Antibody Fv variants against Rhizobium FixW

The target was the Rhizobium nitrogen fixation protein FixW: MTSSLNLGSPAPSIKVQNWLRGEPLSHFQLGKIYIVEFFSTTCGYCGPELSDLAKLHEKFSDTGVEFIGIAASEKAATADDARARVDASITKSLPNTNIRMGFDHSGEMDEDWLKASLSFHVPKTFVVDGDGSIAFIGDLLMIEDVLPKVIDGSWRASAEAKNAEEERIAEGETYAAQIVS

The starting Fv (numbered sequentially along each chain, with H: and L: marking its residues and no prefix for the target's) was: VH: EVQLLESGGGLVQPGGSLRLSCAASGFTFSKYALSWVRQAPGKGLEWVSSIFNRGDNTYYADSVKGRFTISRDNSKNTLYLQMNSLRAEDTAVYYCARLSNPRGLWHSALDVWGQGTTVTVSS VL: QAVLTQPASLSASPGASASLTCTLRSGLDVDIDFIYWYQQKPGSPPQYLLRYLFNFPKQQGSGVPSRFSGSKDASANAGILLISGLQSEDEADYYCMIGYERAAVFGGGTKLTVL

The predicted pose of the binder on its target:
């Protein structure tokens, strides 16, 4: 299994059925940079990630960068039950947030973003550059260093970006080799 | 053969300092994150600190924040733990352990352990 | 509330099977991430045994016998380390571990006695 969503790939479509916070987003606008953060309500290390996402959103508020949280891998009998659980979790972690928060009930975001990039676990952070291409796939903690370089256009050709992408792909291939069952 | 070897343990008074080292061999050190895990006499395992493969991110248990500093020198294949302001409750065997994921404890096993080095904090 | 809960002790006979449980705190899901298992014999460092997540292939540590396996009890939100064909050398402390909030978190450990 090889990664089909990589640095430089066109970003997949946004296929979110349930927007819980902020204005719904149907497509990425050219000229805008987006941070797309995948999380789960039952992930032990996703709570701190949501708090960090809010801090980054505040820090980069003057840049025009758009921030999006996507709940994935939720177990529920219906979309309404999953929506209620995700809504309660967001309210607890980020009370009164205006960051776009969506819920991927169908699993299409999981398939097109996470599995396609060999990202088999949450949390996971994607940066969509102004041209609609993926600029970064990795950890939210890297965004404070990475995002300024995406904004000024220096990131995608950098040695740091190449090294980060190589490490991500190697990690994903290791996990993919162990999923065969 | 993949190995980790801790050193630098000993007897120290409360308030004192000690620096632990962990020498690695048999693998590409710069591709792996590393951790310190301690075990007080007769007690369970307690994670202490972790450092990413490039040394760019560090994490600490609340019980040691502000007193302990993890670091690594990839040119010497060595992990360090600087322990300051030591307390009696820091008395433990300290293990160096390798993480299978280059960037931390997310989705990662502690797949190689050293033999441990003993730190005793007593007056 | 502890993130991971293990019974303090368990006894079983040679040749029998032992099921060691690792219960996750409310709000965590046994099906979200791997549970890692470690064995520690007296006077020795811990040794990585295996990891378990539903629908993922198991990964055994180096030299770990196949009689060690992982599973779950989803209704109890617990990981299970199963040891079949118990031998006297299996007498040890067993720890579960998960990644949690930028940390590794261990259970309190279970002392397995083989009698």
């Amino acid at each position: 299994m090889t990664s089909s969503l990589n640095l430089g790939s066109p970003a997949p479509s946004i296929k979110v059925q349930n927007w819980l916070r902020g204005e719904p987003l149907s497509h990425f606008q050219l000229g805008k940079i987006y941070i797309v953060e995948f999380f789960s309500t039952t992930c032990g290390y996703c709570g701190p990630e949501l708090s960090d996402l809010a801090k980054l959103h505040e820090k980069f508020s003057d840049t025009g960068v758009e921030f999006i949280g996507i709940a994935a891998s939720e177990k529920a009998a219906t979309a309404d039950d999953a929506r209620a659980r995700v809504d309660a979790s967001i309210t607890k972690s980020l009370p009164n947030t205006n960051i776009r928060m969506g819920f991927d009930h169908s699993g299409e975001m999981d398939e097109d973003w996470l599995k396609a990039s060999l990202s088999f676990h949450v949390p996971k952070t994607f940066v969509v550059d102004g041209d609609g291409s993926i600029a970064f796939i990795g950890d939210l903690l890297m965004i404070e260093d990475v995002l300024p370089k995406v904004i000024d256009g220096s990131w995608r050709a950098s040695a740091e970006a190449k090294n980060a992408e190589e490490e991500r792909i190697a990690e994903g291939e290791t996990y993919a080799a162990q999923i065969v069952s | 053969e993949v190995q980790l070897l801790e050193s630098g343990g000993g007897l120290v008074q409360p308030g004192g300092s000690l620096r632990l080292s962990c020498a690695a061999s048999g693998f590409t050190f710069s591709k792996y994150a590393l951790s310190w895990v301690r075990q007080a006499p007769g007690k369970g395992l307690e994670w202490v600190s972790s450092i990413f493969n490039r040394g760019d991110n560090t994490y600490y248990a609340d019980s040691v924040k502000g007193r302990f500093t993890i670091s690594r020198d990839n040119s010497k294949n060595t992990l360090y733990l600087q322990m300051n302001s030591l307390r009696a409750e820091d008395t433990a065997v300290y293990y160096c352990a390798r993480l299978s994921n280059p960037r931390g404890l997310w989705h990662s096993a502690l797949d190689v352990w050293g033999q441990g080095t003993t730190v005793t904090v007593s007056s | 509330q502890a993130v991971l809960t293990q019974p303090a002790s368990l006894s079983a006979s040679p040749g029998a099977s032992a099921s060691l449980t690792c219960t996750l705190r409310s709000g965590l899901d046994v099906d979200i991430d791997f549970i890692y298992w470690y064995q520690q014999k007296p006077g020795s460092p811990p040794q990585y045994l295996l990891r378990y997540l539903f629908n993922f292939p198991k990964q055994q540590g180096s030299g770990v016998p196949s009689r060690f396996s992982g599973s779950k009890d989803a209704s109890a939100n617990a990981g299970i380390l199963l040891i079949s064909g118990l031998q006297s050398e299996d007498e040890a402390d067993y720890y579960c571990m998960i990644g949690y909030e930028r940390a590794a978190v261990f259970g309190g450990g279970t002392k397995l006695t083989v009698l």

All structures and binding outcomes here were predicted by computation, and none was measured.

The first mutant, L:Ile32Gly, removed a CDR-L1 side chain that rested against Cys43. It was predicted to bind more weakly than the starting design, which remained the running best. No reliable pose emerged, so loss of that packing was only a possible explanation.

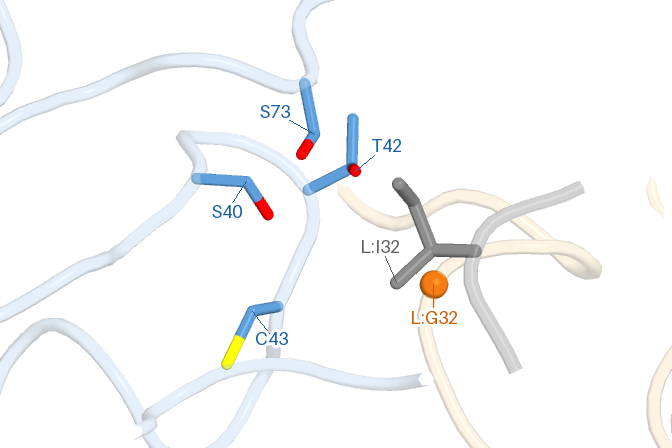
L:Ile32Gly near Thr42 and Cys43, with the old side chain in gray, the new residue in orange and target residues in blue. The close-ups each come from a single predicted structure, whose polar contacts are dashed; the text follows the consensus of the predictions, so the two can differ.

H:Asn101Asp/L:Lys58Arg/L:Gly99Trp changed three loops. H:Asn101 in CDR-H3 had grazed Glu171, L:Lys58 in CDR-L2 had no stable partner, and L:Gly99 in CDR-L3 had hardly reached Tyr45. The prediction was a large gain in affinity, and all three mutations were carried forward. L:Trp99 packed against Tyr45, L:Arg58 brushed Gln178, H:Asp101 made no lasting contact, and H:His107 lost its packing on His121. Covering the tyrosine with a broad indole ring was a plausible source of the gain, but no mutation was tested alone.

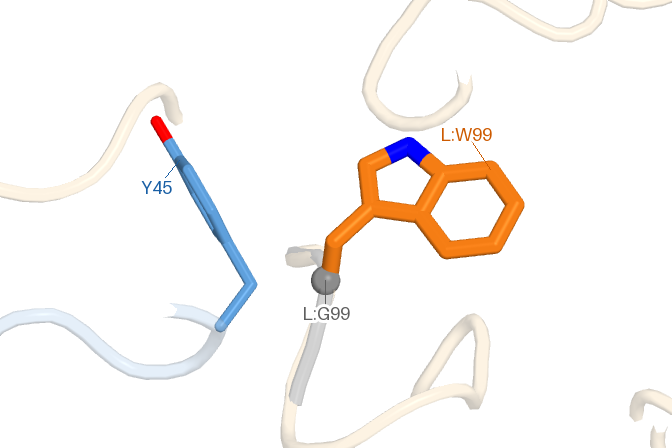
L:Gly99Trp beside Tyr45, with the earlier binder overlaid on the new pose.

L:Arg102His replaced a CDR-L3 arginine that lay against Pro48, hydrogen-bonded to its backbone and formed a salt bridge with Asp52. Modelled affinity fell relative to the running best. Histidine kept only the packing, while L:Phe54 took over from L:Phe56 at Phe120. Being shorter and mostly neutral, histidine was probably a poor partner for the acid on this helix.

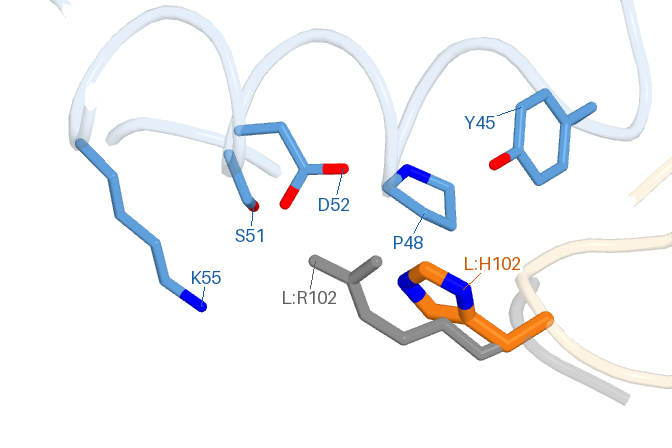
L:Arg102His with Pro48, Asp52 and Lys55.

L:Asp31Trp altered a CDR-L1 residue that was salt-bridged to Lys75. This mutant was expected to bind less tightly than the running best. Tryptophan only skimmed the lysine, and a new backbone hydrogen bond between L:Asp29 and Thr42 apparently did not make up for the lost charge pair.

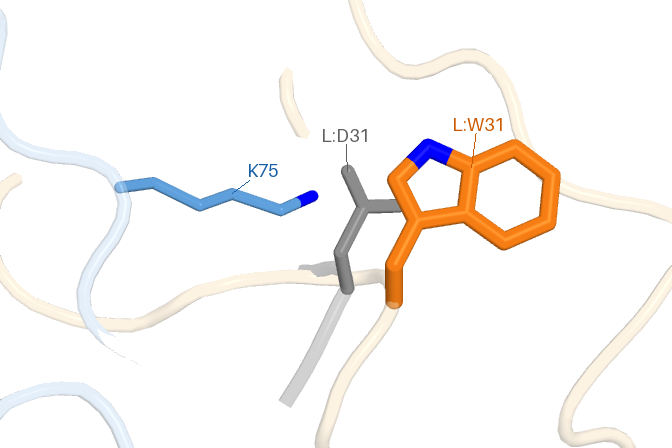
L:Asp31Trp next to Lys75.

L:Pro57Val exchanged a CDR-L2 proline that sat against Tyr175 and Gln178. The computed result was a gain in affinity, and the mutant became the running best. Valine packed against Tyr175 and Ile179, L:Phe56 also reached Ile179, and the backbone of L:Arg58 hydrogen-bonded to Gln178. Releasing the proline's backbone constraint may have let the loop settle along this helix.

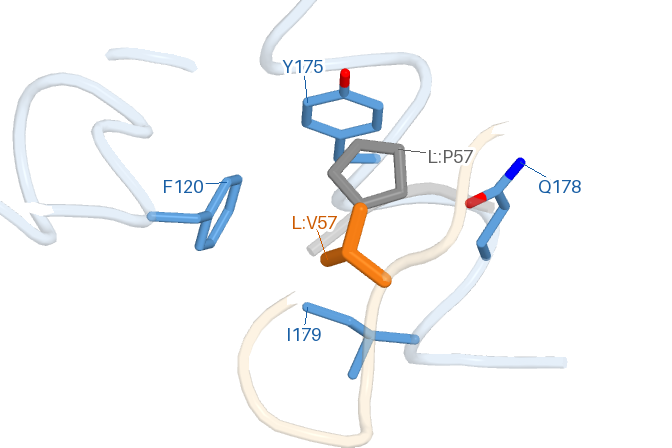
L:Pro57Val near Tyr175, Gln178 and Ile179, with the earlier binder overlaid on the new pose.

L:Phe34Tyr added a hydroxyl to a CDR-L1 ring that leaned on His121. Predicted affinity dropped far below that of the running best. Tyrosine kept the His121 contact and both packed against and hydrogen-bonded to Tyr175, which L:Gln59 now touched too. These added contacts did not explain the loss, although burying a hydroxyl can cost more than its hydrogen bond returns.

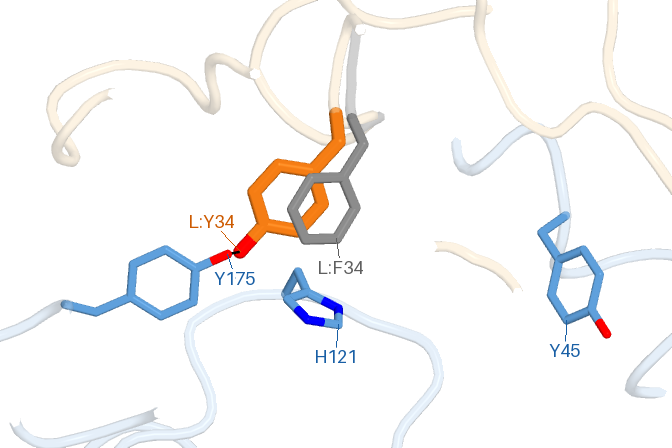
L:Phe34Tyr among Tyr45, His121 and Tyr175.

H:Gly104Ser/L:Arg58Lys/L:Glu101Asp came next. H:Gly104 in CDR-H3 had grazed Leu141, the L:Arg58 backbone had bonded to Gln178, and L:Glu101 in CDR-L3 had packed against Pro48 while sharing a backbone hydrogen bond with Gly44. The mutant was predicted to bind more weakly than the running best. H:Ser104 gained a hydrogen bond to Asp139 and H:Arg103 a salt bridge to Glu167, but L:Lys58 only brushed Gln178, and L:Asp101 held Gly44 without reaching Pro48. L:Val57 also lost Tyr175, and L:Phe54 replaced L:Phe56 at Ile179. The light-chain losses may have outweighed the new polar contacts, though no single mutation could be blamed.

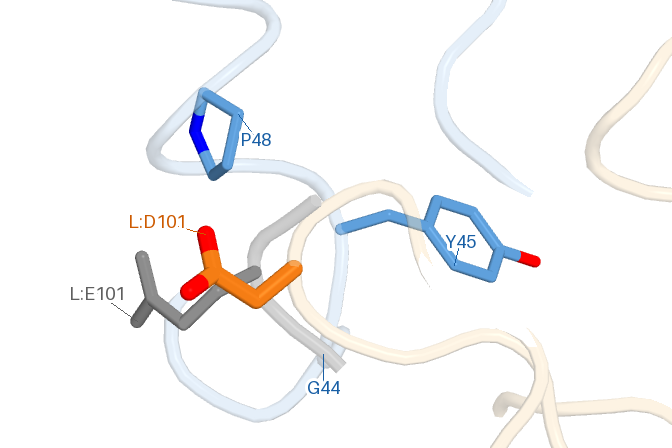
L:Glu101Asp alongside Gly44, Tyr45 and Pro48.

H:Gly104Ala added just a methyl group to the glycine at the edge of Leu141. The prediction pointed to a loss in affinity. Alanine made the same marginal contact, while L:Val57 picked up Gln178 and Ile179 again passed from L:Phe56 to L:Phe54. The contacts offered no clear cause.

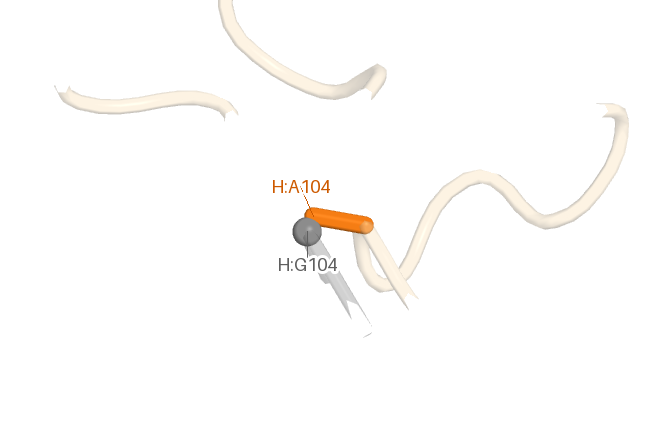
H:Gly104Ala, with no target residue close enough to be drawn.

H:His107Trp enlarged a CDR-H3 residue that lay against Tyr45. Modelled affinity stayed level with the running best, and the mutation was not kept. Tryptophan covered Tyr45, His121 and Pro123, and H:Trp106 formed a hydrogen bond to Glu49. The site seemed to have room for the larger ring, but why the extra contacts brought no benefit was unclear.

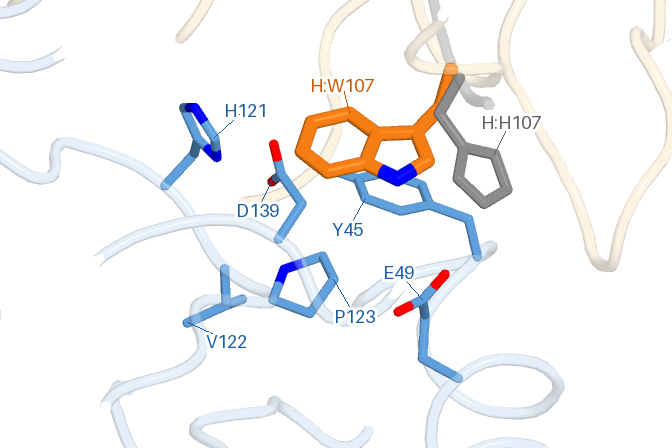
H:His107Trp with Tyr45, Glu49, His121 and Pro123.

L:Ile32Asn put a polar side chain where isoleucine met Cys43. Binding was expected to be on par with the running best, which was retained. Asparagine still packed against Cys43 and added hydrogen bonds to Ser40 and Thr42, while L:Asp31 lost its packing on Lys75. The new bonds may have merely repaid the cost of taking an amide out of water.

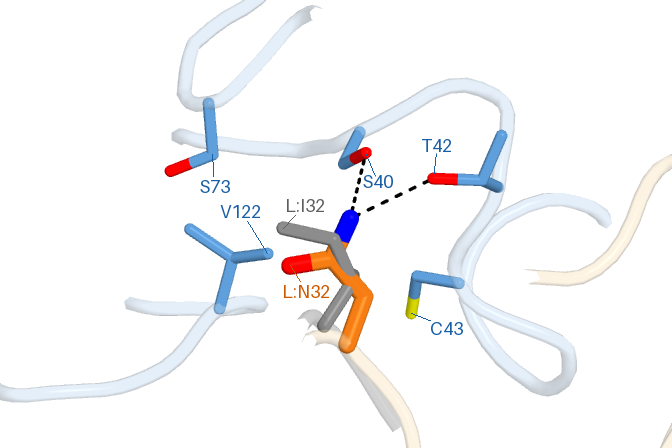
L:Ile32Asn near Ser40, Thr42 and Cys43.

L:Asp33Asn neutralized a CDR-L1 aspartate that touched Cys43 and hydrogen-bonded to the Gly44 backbone. The prediction was a gain in affinity, making this the running best. Asparagine bonded to the backbones of both Thr42 and Gly44, though the Cys43 packing was gone. An amide can donate as well as accept hydrogen bonds, which probably suited this loop better than a carboxylate did.

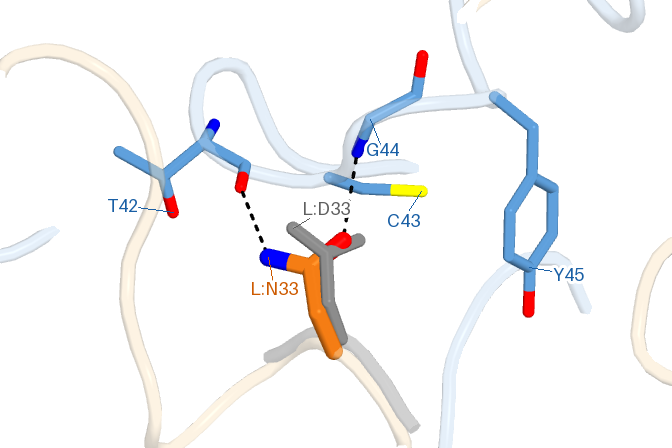
L:Asp33Asn beside Thr42, Cys43 and Gly44.

In H:Phe52Pro/H:Gly104Ala/L:Ile32Lys, the CDR-H2 phenylalanine had rested on Leu141, the glycine by now had no stable contact, and the isoleucine had met Cys43. Computed affinity roughly matched the running best, and the set was not carried forward. H:Pro52 lost Leu141, H:Ala104 grazed it, and L:Lys32 lay along Ser40 and Cys43. Since H:Gly104Ala alone had been unfavorable on an earlier background, opposing effects may have cancelled.

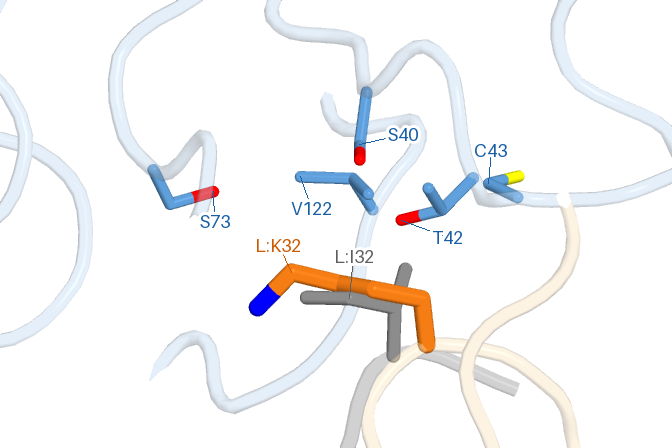
L:Ile32Lys with Ser40, Thr42 and Cys43.

L:Arg102Ser shortened the arginine that packed against Pro48 and paired with Asp52, close to the like charge of Lys55. The mutant was predicted to bind more weakly than the running best. Serine scarcely reached Pro48 and made no salt bridge, which apparently outweighed any relief from repulsion.

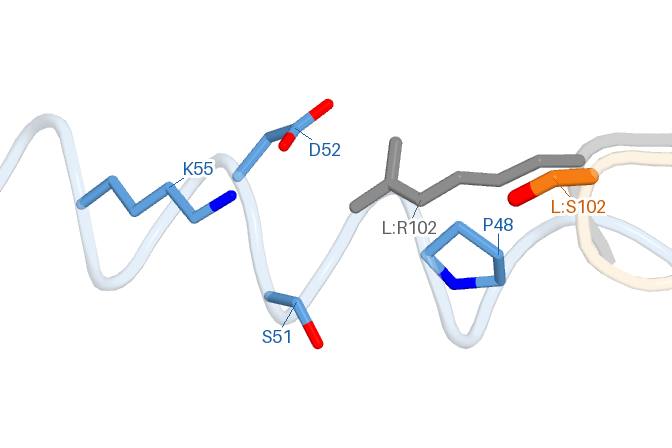
L:Arg102Ser near Pro48, Asp52 and Lys55.

L:Asn33Gln lengthened the amide side chain that bonded to the Thr42 and Gly44 backbones. The modelling indicated a loss in affinity. Glutamine kept both bonds and L:Ile32 gained packing on Thr42, so the contacts did not account for the result. The extra methylene may have made the same arrangement more costly to hold.

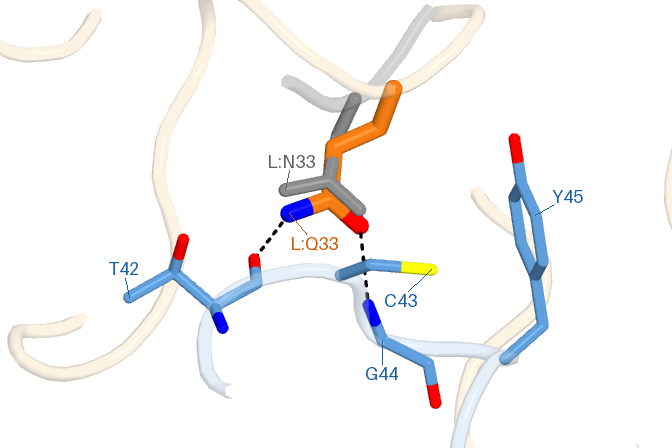
L:Asn33Gln alongside Thr42, Cys43 and Gly44.

L:Arg102Glu reversed the charge of the residue contacting Pro48 and Asp52. Predicted affinity declined relative to the running best. Glutamate retained the Pro48 packing and L:Leu53 gained contact with His121, but no pairing with Lys55 replaced the Asp52 bridge. Losing that bridge was the likely cause.

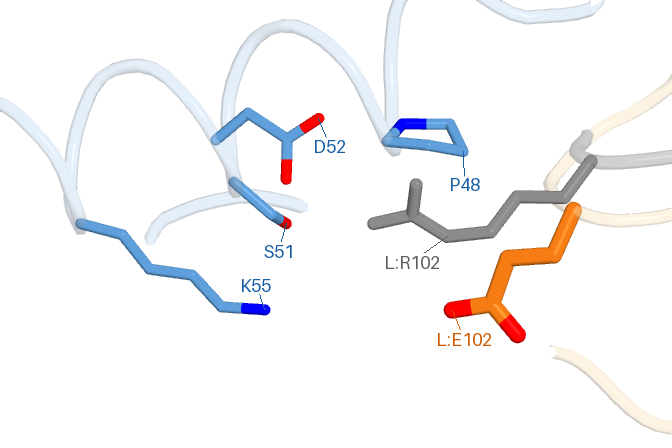
L:Arg102Glu with Pro48, Asp52 and Lys55.

L:Phe54Ile removed a CDR-L2 ring that rested against Phe120. The mutant was expected to bind about as well as the running best and was not adopted. Isoleucine had no persistent target contact, suggesting that the aromatic pairing contributed little.

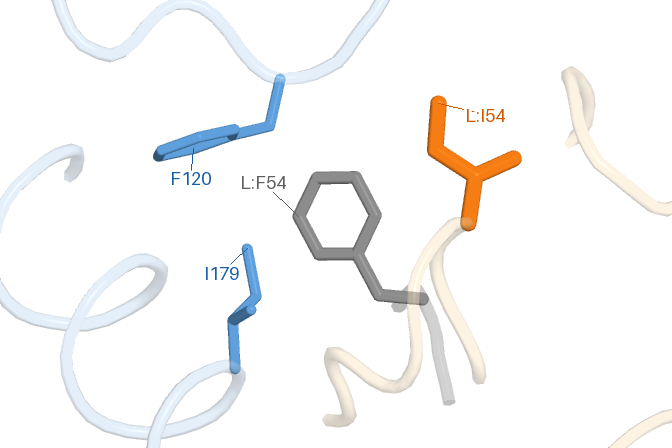
L:Phe54Ile near Phe120 and Ile179.

H:Phe52Trp/H:Leu105Tyr/L:Arg102Met changed the phenylalanine on Leu141, a CDR-H3 leucine on Asp139, and the arginine on Pro48 and Asp52. The prediction was a large loss in affinity. H:Trp52 found no stable partner, H:Tyr105 packed against Leu141 instead of Asp139, and L:Met102 kept only Pro48. The missing salt bridge probably contributed, as in the other mutants at that position, but the three effects could not be separated.

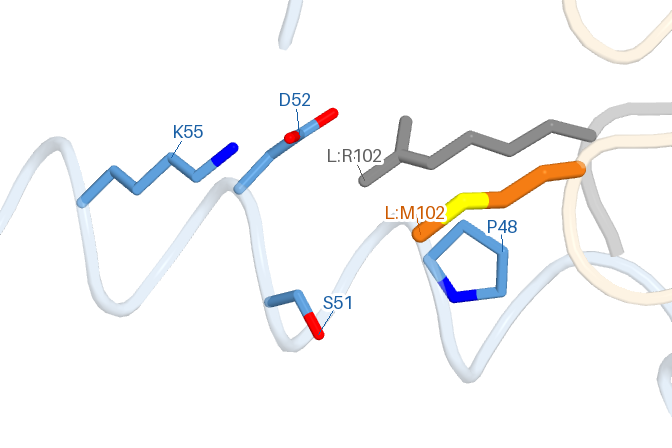
L:Arg102Met beside Pro48, Asp52 and Lys55.

The best design overall was H:Asn101Asp/L:Asp33Asn/L:Pro57Val/L:Lys58Arg/L:Gly99Trp, which had a confidently modelled interface and was predicted to bind far better than the start. Its sequence was: VH: EVQLLESGGGLVQPGGSLRLSCAASGFTFSKYALSWVRQAPGKGLEWVSSIFNRGDNTYYADSVKGRFTISRDNSKNTLYLQMNSLRAEDTAVYYCARLSDPRGLWHSALDVWGQGTTVTVSS VL: QAVLTQPASLSASPGASASLTCTLRSGLDVDINFIYWYQQKPGSPPQYLLRYLFNFVRQQGSGVPSRFSGSKDASANAGILLISGLQSEDEADYYCMIWYERAAVFGGGTKLTVL

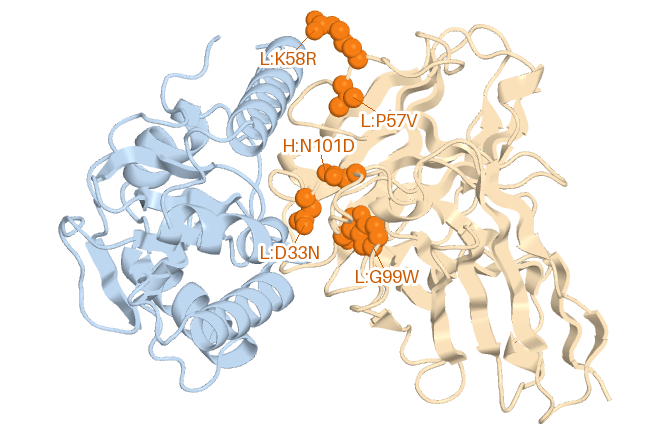
The final complex, with FixW in pale blue, the Fv in pale orange and side chains that differ from the start as orange spheres.

The predictions favored a binder that held the Thr42 to Tyr45 loop and the adjoining helix mainly through CDR-L1 and CDR-L3. The loop backbone was best matched by the short, neutral amide of L:Asn33, and Tyr45 was covered by L:Trp99, which arrived as part of a triple mutant. L:Ile32 could give way to another side chain that reached Cys43. Charge pairing was favored at L:Arg102 opposite Asp52 and at L:Asp31 opposite Lys75, which L:Asp29 also engaged. Further packing came from L:Glu101 on Pro48, L:Phe34 and H:His107 on His121, H:Phe52 on Leu141 and H:Leu105 on Asp139. L:Val57 was preferred to proline, although its packing was not among the final model's main contacts.

The predictions argued against glycine in place of L:Ile32, a longer amide at L:Asn33, a hydroxyl on L:Phe34, alanine alone at H:Gly104, and giving up the salt bridge at L:Asp31 or L:Arg102. Added bulk or extra hydrogen bonds did not reliably improve predicted binding.